Biochemist: The target is a BIG2 domain-containing protein from Brevibacillus panacihumi.

Target sequence: MMRLLFIDPHVRFVELTYGSFSFVTVITGKQVSMSISVIEERILELLSSNKNFVKLSVDNEQSITLNALYNDRTKADVSDEAKWTSSDEGIAVVKDGVITAISSGEVEIIAEYQGKTVTIYVTVTK

Starting nanobody sequence: QVQLVESGGGLVQAGGSLRLSCAASGSLSGNNIMGWYRQAPGKQRELVAAIDSGGETFYADSVKGRFTLSRDNAKNTVYLQMNSLKPEDTAVYYCNVRDGRSYWGQGTQVTVSS

The predicted pose of the binder on its target:
């Protein structure tokens, strides 16, 4: 939490909270205020999925949750934000973490988010 | 920064056995997958087997029942026991670790003679 104080006798103290900051000053009898947003940049430390291995029958679906863990210990479900690819769309396809089985075979489903990847290994059976 | 050291390849007669090992140096997260891929001349690299940190395994259909994958989490080492080897198992075998990105070993040759 950052605190910015003005020592000018015409400036009221402003207590700033994390994220957004407001300054109030008085110039020649007028109250003037301004806002500053402080955005803390988070760094992605770990990308993980709730399942690594999936066995599906043709025409069935499996939803995968992709979680990001950041350096400030916050977590987020990033399944809708990740880029999802299938190594063989003839065997299984994926959209926003939902894997749909197409035909029998073995396939890798890859999620990429902010430079990190997770692989889900999928077997499709009839 | 993960480095992989593979060992255990070689020449073996059909029906024989080999054991591959791969030790990962460096820090791994608690959510990683270790495994083996193989590539025969003129073919695409293919998954052989994978094991997650909880010990759950995945095998290609071509090796099920013949190959066994295990890991020692304390040593960050994965082992591939290959039994009942066939000439079609001849390939360069690559250790792979997936931990936020993919890390690859340099490969070890396995040759199965008839």
């Amino acid at each position: 939490m950052m605190r910015l104080l003005f020592i000018d006798p015409h400036v009221r103290f402003v207590e700033l909270t994390y994220g957004s900051f407001s300054f109030v000053t008085v110039i020649t009898g007028k109250q003037v205020s301004m806002s500053i947003s402080v955005i803390e940049e988070r760094i992605l430390e770990l990308l993980s999925s709730n399942k690594n291995f999936v066995k599906l029958s043709v025409d069935n679906e499996q939803s995968i949750t992709l979680n990001a863990l950041y350096n400030d210990r916050t977590k987020a479900d990033v399944s809708d934000e990740a880029k999802w690819t299938s190594s063989d769309e003839g065997i299984a396809v994926v959209k926003d973490g939902v894997i749909t089985a197409i035909s029998s075979g073995e396939v890798e489903i890859i999620a990429e988010y902010q430079g990190k990847t997770v692989t889900i290994y999928v077997t499709v059976t009839k | 920064q993960v480095q992989l050291v593979e060992s255990g390849g070689g020449l073996v007669q059909a029906g024989g056995s080999l054991r591959l090992s791969c030790a990962a140096s460096g820090s791994l997260s608690g959510n990683n997958i270790m495994g083996w891929y193989r590539q025969a001349p003129g073919k695409q690299r293919e998954l052989v087997a994978a094991i997650d940190s909880g010990g759950e395994t995945f095998y290609a259909d071509s090796v099920k029942g013949r190959f066994t994958l295990s890991r020692d989490n304390a040593k960050n080492t994965v082992y591939l026991q290959m039994n009942s080897l066939k000439p079609e198992d001849t390939a360069v075998y690559y250790c792979n670790v997936r931990d936020g990105r993919s890390y690859w070993g340099q490969g070890t040759q396995v040759t199965v003679s008839s």

Structural biologist: All the structures and changes in binding here are predictions, not measurements.

Biochemist: What does R98Y do in the binder's CDR3?

Structural biologist: It is predicted to diminish binding sharply. R98 forms a salt bridge with target E108, hydrogen-bonds to T119 and Y121, and rests against T119. With the neutral tyrosine ring there, the complex cannot be modelled reliably, so its contacts are unknown. R98 stays.

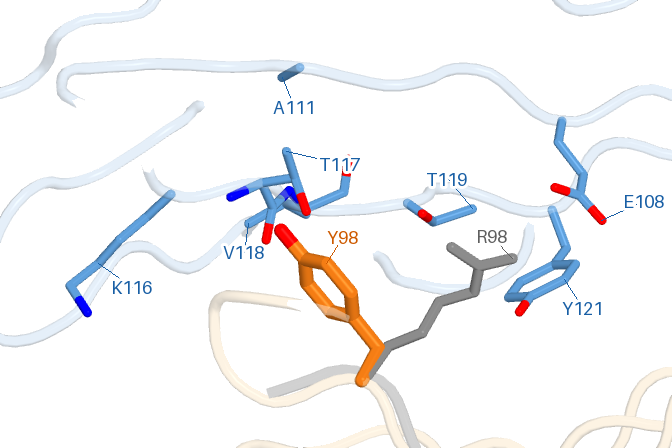
R98Y overlaid on the earlier pose near target E108, T119 and Y121, with the old side chain gray, the new one orange and target residues blue. Each close-up shows one of several predicted models, with close polar atoms joined by dashes; the text follows the consensus of the predictions, so the two can differ.

Biochemist: What about R98H?

Structural biologist: This design is expected to be a much weaker binder and is set aside. Histidine trades arginine's contacts for hydrogen bonds to target T117 and packing against T117 and V118. Binder N31 gains contact with target L46, but binder A50 and F58 both lose target Y121. A shorter, mostly uncharged side chain seems a poor replacement.

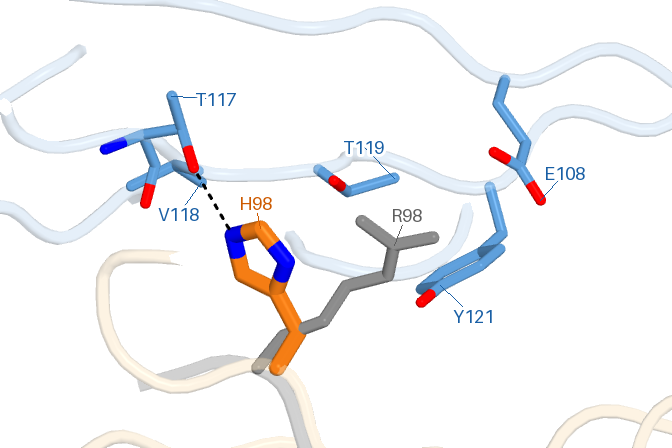
R98H with target E108, T117, V118, T119 and Y121.

Biochemist: And R98N?

Structural biologist: That is predicted to be very harmful too, so arginine remains. No dependable binding arrangement emerges. Asparagine can form hydrogen bonds, but it lacks the reach and charge that presumably suit arginine to the area around target E108.

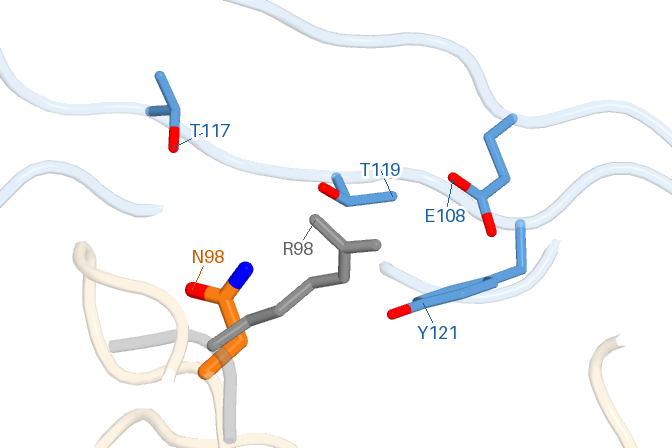
R98N with target E108, T117, T119 and Y121.

Biochemist: How does R98K fare?

Structural biologist: It is predicted to boost binding and becomes the working design. Lysine lies against target T119 and Y121 without arginine's salt bridge or hydrogen bonds, and binder D52 loses its hydrogen bond to target N52. Those contacts don't explain the gain, although lysine does preserve a long, positively charged side chain.

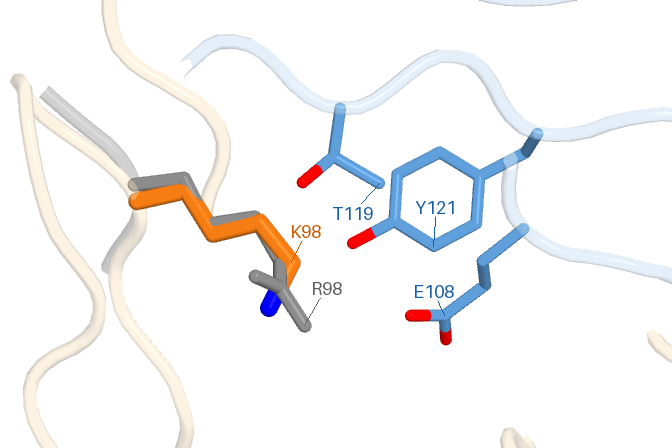
R98K with target E108, T119 and Y121.

Biochemist: With K98 in place, what does G100P do, further along CDR3?

Structural biologist: It is expected to give a far weaker binder and is dropped. The backbone of G100 hydrogen-bonds to target T117, including a backbone-to-backbone link, whereas the proline design has no trustworthy placement. Proline lacks a backbone NH and restricts the loop's shape, either of which could disrupt that pairing.

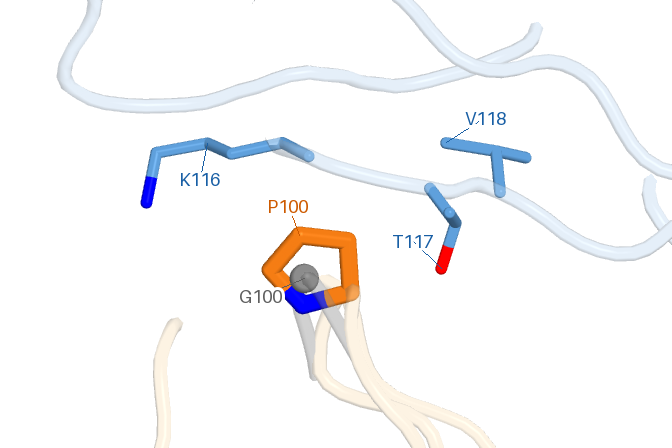
G100P overlaid on the earlier pose near target K116, T117 and V118.

Biochemist: What happens with E56D in CDR2?

Structural biologist: It is predicted to be harmless, with no real gain, so E56 stays. Both acidic side chains sit against target F53, and that contact apparently tolerates one less methylene group.

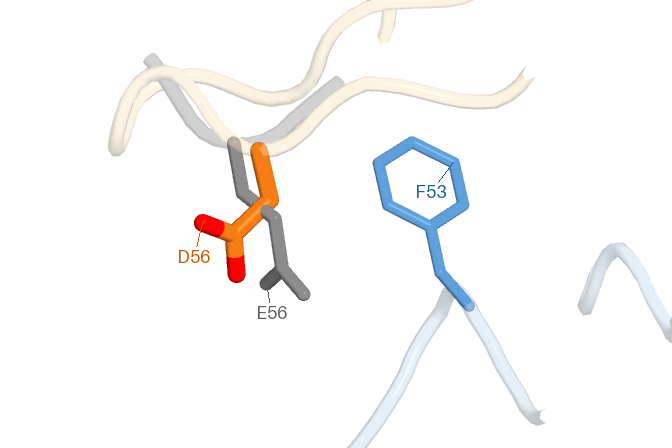
E56D beside target F53.

Biochemist: And I51A, in the same loop?

Structural biologist: That is predicted to diminish binding, and I51 is retained. Either residue only grazes target F53, so the interface offers little explanation. Isoleucine may instead support CDR2 from within the nanobody's fold.

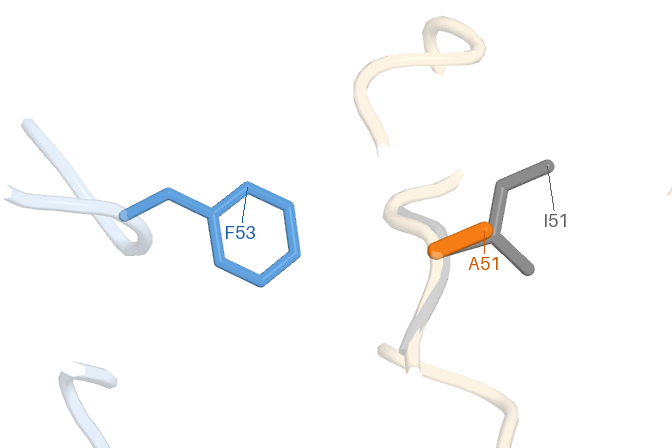
I51A with target F53.

Biochemist: What about A50M next door?

Structural biologist: The substitution is predicted to be very harmful and is not kept. Binder A50 nestles against target F53 and Y121, while methionine yields no reliable complex. Its long side chain may not fit beside those aromatic rings.

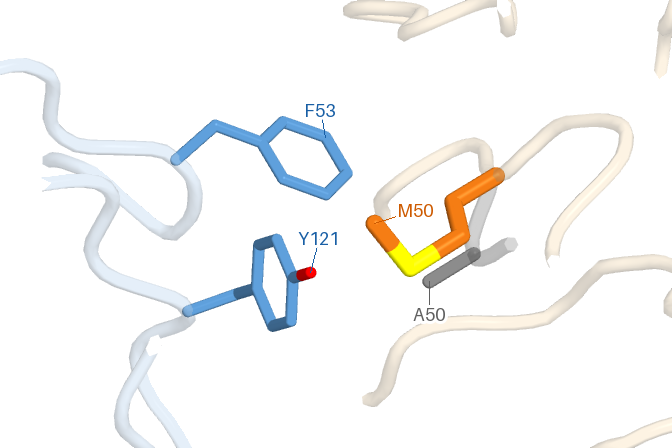
A50M with target F53 and Y121.

Biochemist: Back in CDR3, how does G100N do?

Structural biologist: This is expected to be a stronger binder, so N100 joins K98 in the working design. The backbone pairing with target T117 survives. Asparagine adds hydrogen bonds to the backbone of target E45 and L47, and packs against L46 and K116. Its amide probably engages backbone groups that glycine cannot reach.

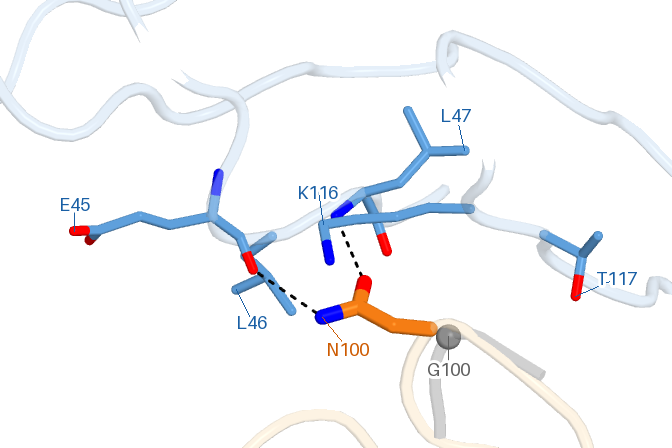
G100N with target E45, L46, L47, K116 and T117.

Biochemist: What does A50V do to that design?

Structural biologist: It is predicted to be helpful and is carried forward. Like alanine, valine contacts target F53 and Y121, and it may fill the space better without methionine's length. Elsewhere, binder K98 switches from packing against target Y121 to hydrogen-bonding with it. Binder N100 exchanges its hydrogen bond to the backbone of target E45 for one to that of T117, and its packing moves from target L46 to L47.

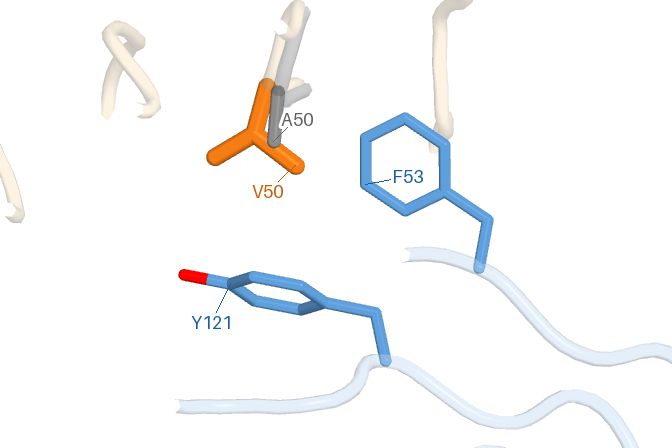
A50V with target F53 and Y121.

Biochemist: And N100D?

Structural biologist: It is predicted to diminish binding greatly, so N100 stays. Aspartate keeps the backbone pairing with target T117 and even forms a salt bridge with K116. However, it loses the side-chain hydrogen bonds to the backbone of target L47 and T117, along with the packing on L47. The likely problem is that a carboxylate cannot donate hydrogen bonds as an amide does, and the salt bridge does not compensate.

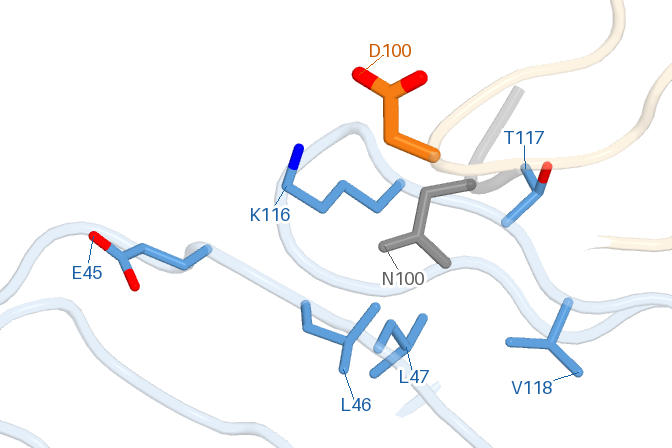
N100D with target E45, L46, L47, K116, T117 and V118.

Biochemist: What comes of K98L?

Structural biologist: A much weaker binder is expected, and lysine is retained. Leucine touches target T119 and Y121 but cannot make lysine's hydrogen bond to Y121. Since lysine is favored even in a design without that bond, the lost charge and reach are the likelier cause. That also fits the tyrosine, histidine and asparagine results.

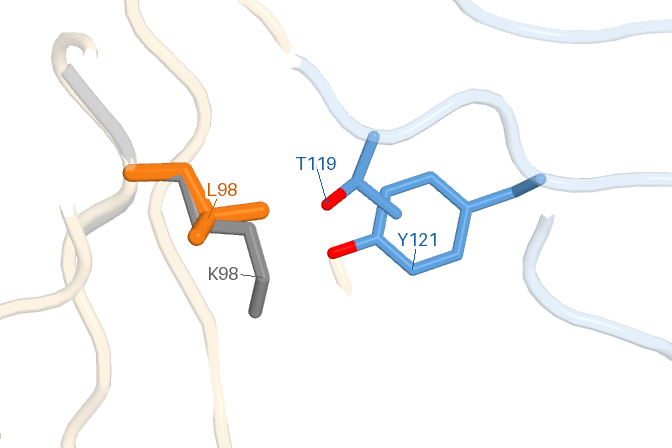
K98L with target T119 and Y121.

Biochemist: How about Y59H in CDR2?

Structural biologist: Predicted binding is essentially unchanged, and Y59 stays. Both rings merely brush target E106, so there seems to be little contact to gain or lose.

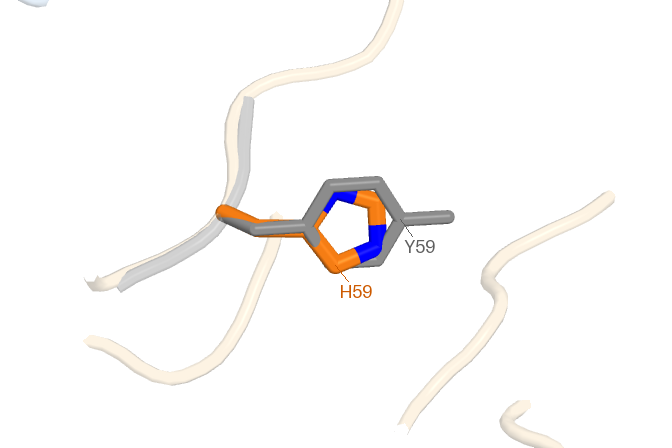
Y59H, with no target residue close enough to be drawn.

Biochemist: What does I33L do in CDR1?

Structural biologist: It is predicted to be neutral, so the working design keeps I33. Both isomers lean on target N52 and Y121, which suggests that the exact branching matters little here.

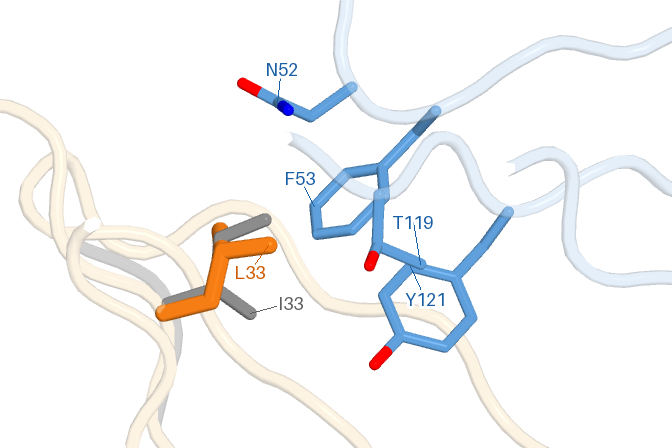
I33L with target N52, F53, T119 and Y121.

Biochemist: And F58L in CDR2?

Structural biologist: This design is expected to bind about as well, and F58 remains. Phenylalanine spans target F53, Y121, V122 and T123, whereas leucine reaches only F53 and Y121. Binder K98 gains packing against target Y121, and the backbone of binder D61 loses its hydrogen bond to target E106. Covering the aromatic pair may be this position's main job.

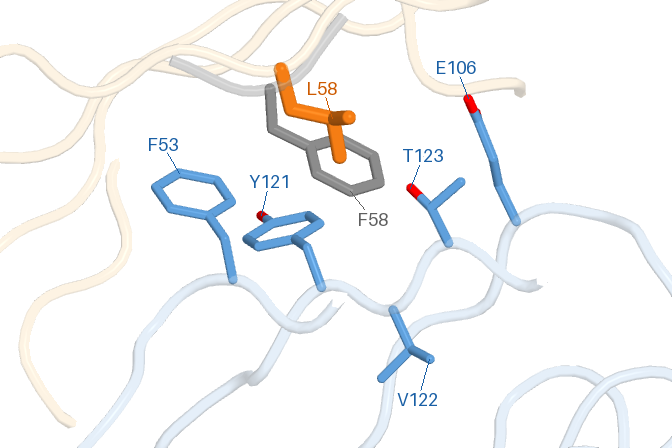
F58L with target F53, E106, Y121, V122 and T123.

Biochemist: What about Y59M?

Structural biologist: It is predicted to be harmless but no better, and is not adopted. Methionine, like tyrosine and histidine, makes only glancing contact with target E106, consistent with a tolerant position at the rim.

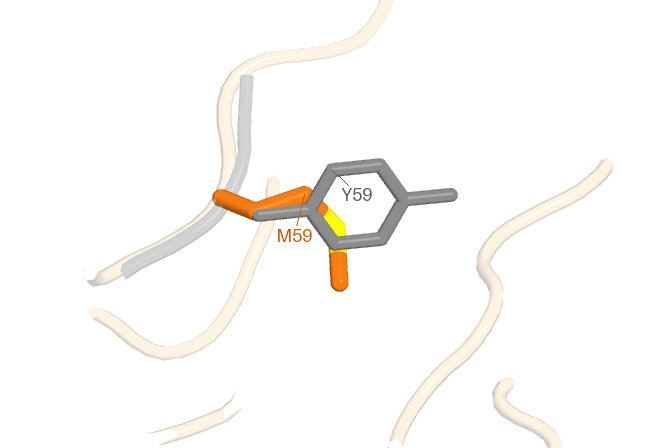
Y59M, with no target residue near enough to show.

Biochemist: Which design comes out best overall?

Structural biologist: The one carrying A50V, R98K and G100N. It is expected to be a much stronger binder than the starting nanobody, and its interface is modelled with confidence.

Final sequence: QVQLVESGGGLVQAGGSLRLSCAASGSLSGNNIMGWYRQAPGKQRELVAVIDSGGETFYADSVKGRFTLSRDNAKNTVYLQMNSLKPEDTAVYYCNVKDNRSYWGQGTQVTVSS

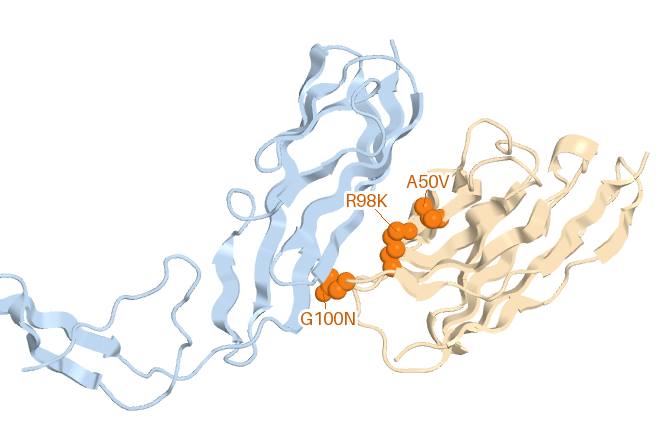
The whole final complex, with the target pale blue, the binder pale orange and the side chains from A50V, R98K and G100N as orange spheres.

Biochemist: So what does this target want from a binder?

Structural biologist: The predictions favor hydrophobic cover over target F53 and Y121. Binder V50 and F58 contact both rings, binder I33 and L47 add to the packing on Y121, and binder D52 and E56 lie against F53. Around this patch, binder Y37 hydrogen-bonds to target E108 and Y121, and in the final design binder D52 hydrogen-bonds to target N52. Binder positions 37, 47 and 52 are never varied, so their preferences are unknown.

Among the residues tried, the predictions favor a compact, branched valine at binder position 50. At 98 they favor a long, positive side chain beside target T119 and Y121, with lysine ahead of arginine. At 100 they favor asparagine, whose neutral amide hydrogen-bonds to the target's backbone while its own backbone pairs with target T117.

They disfavor methionine at binder position 50, alanine at 51, uncharged residues at 98, and proline or aspartate at 100. Leucine at 33 or 58, aspartate at 56, and histidine or methionine at 59 are predicted to be tolerated, without benefit.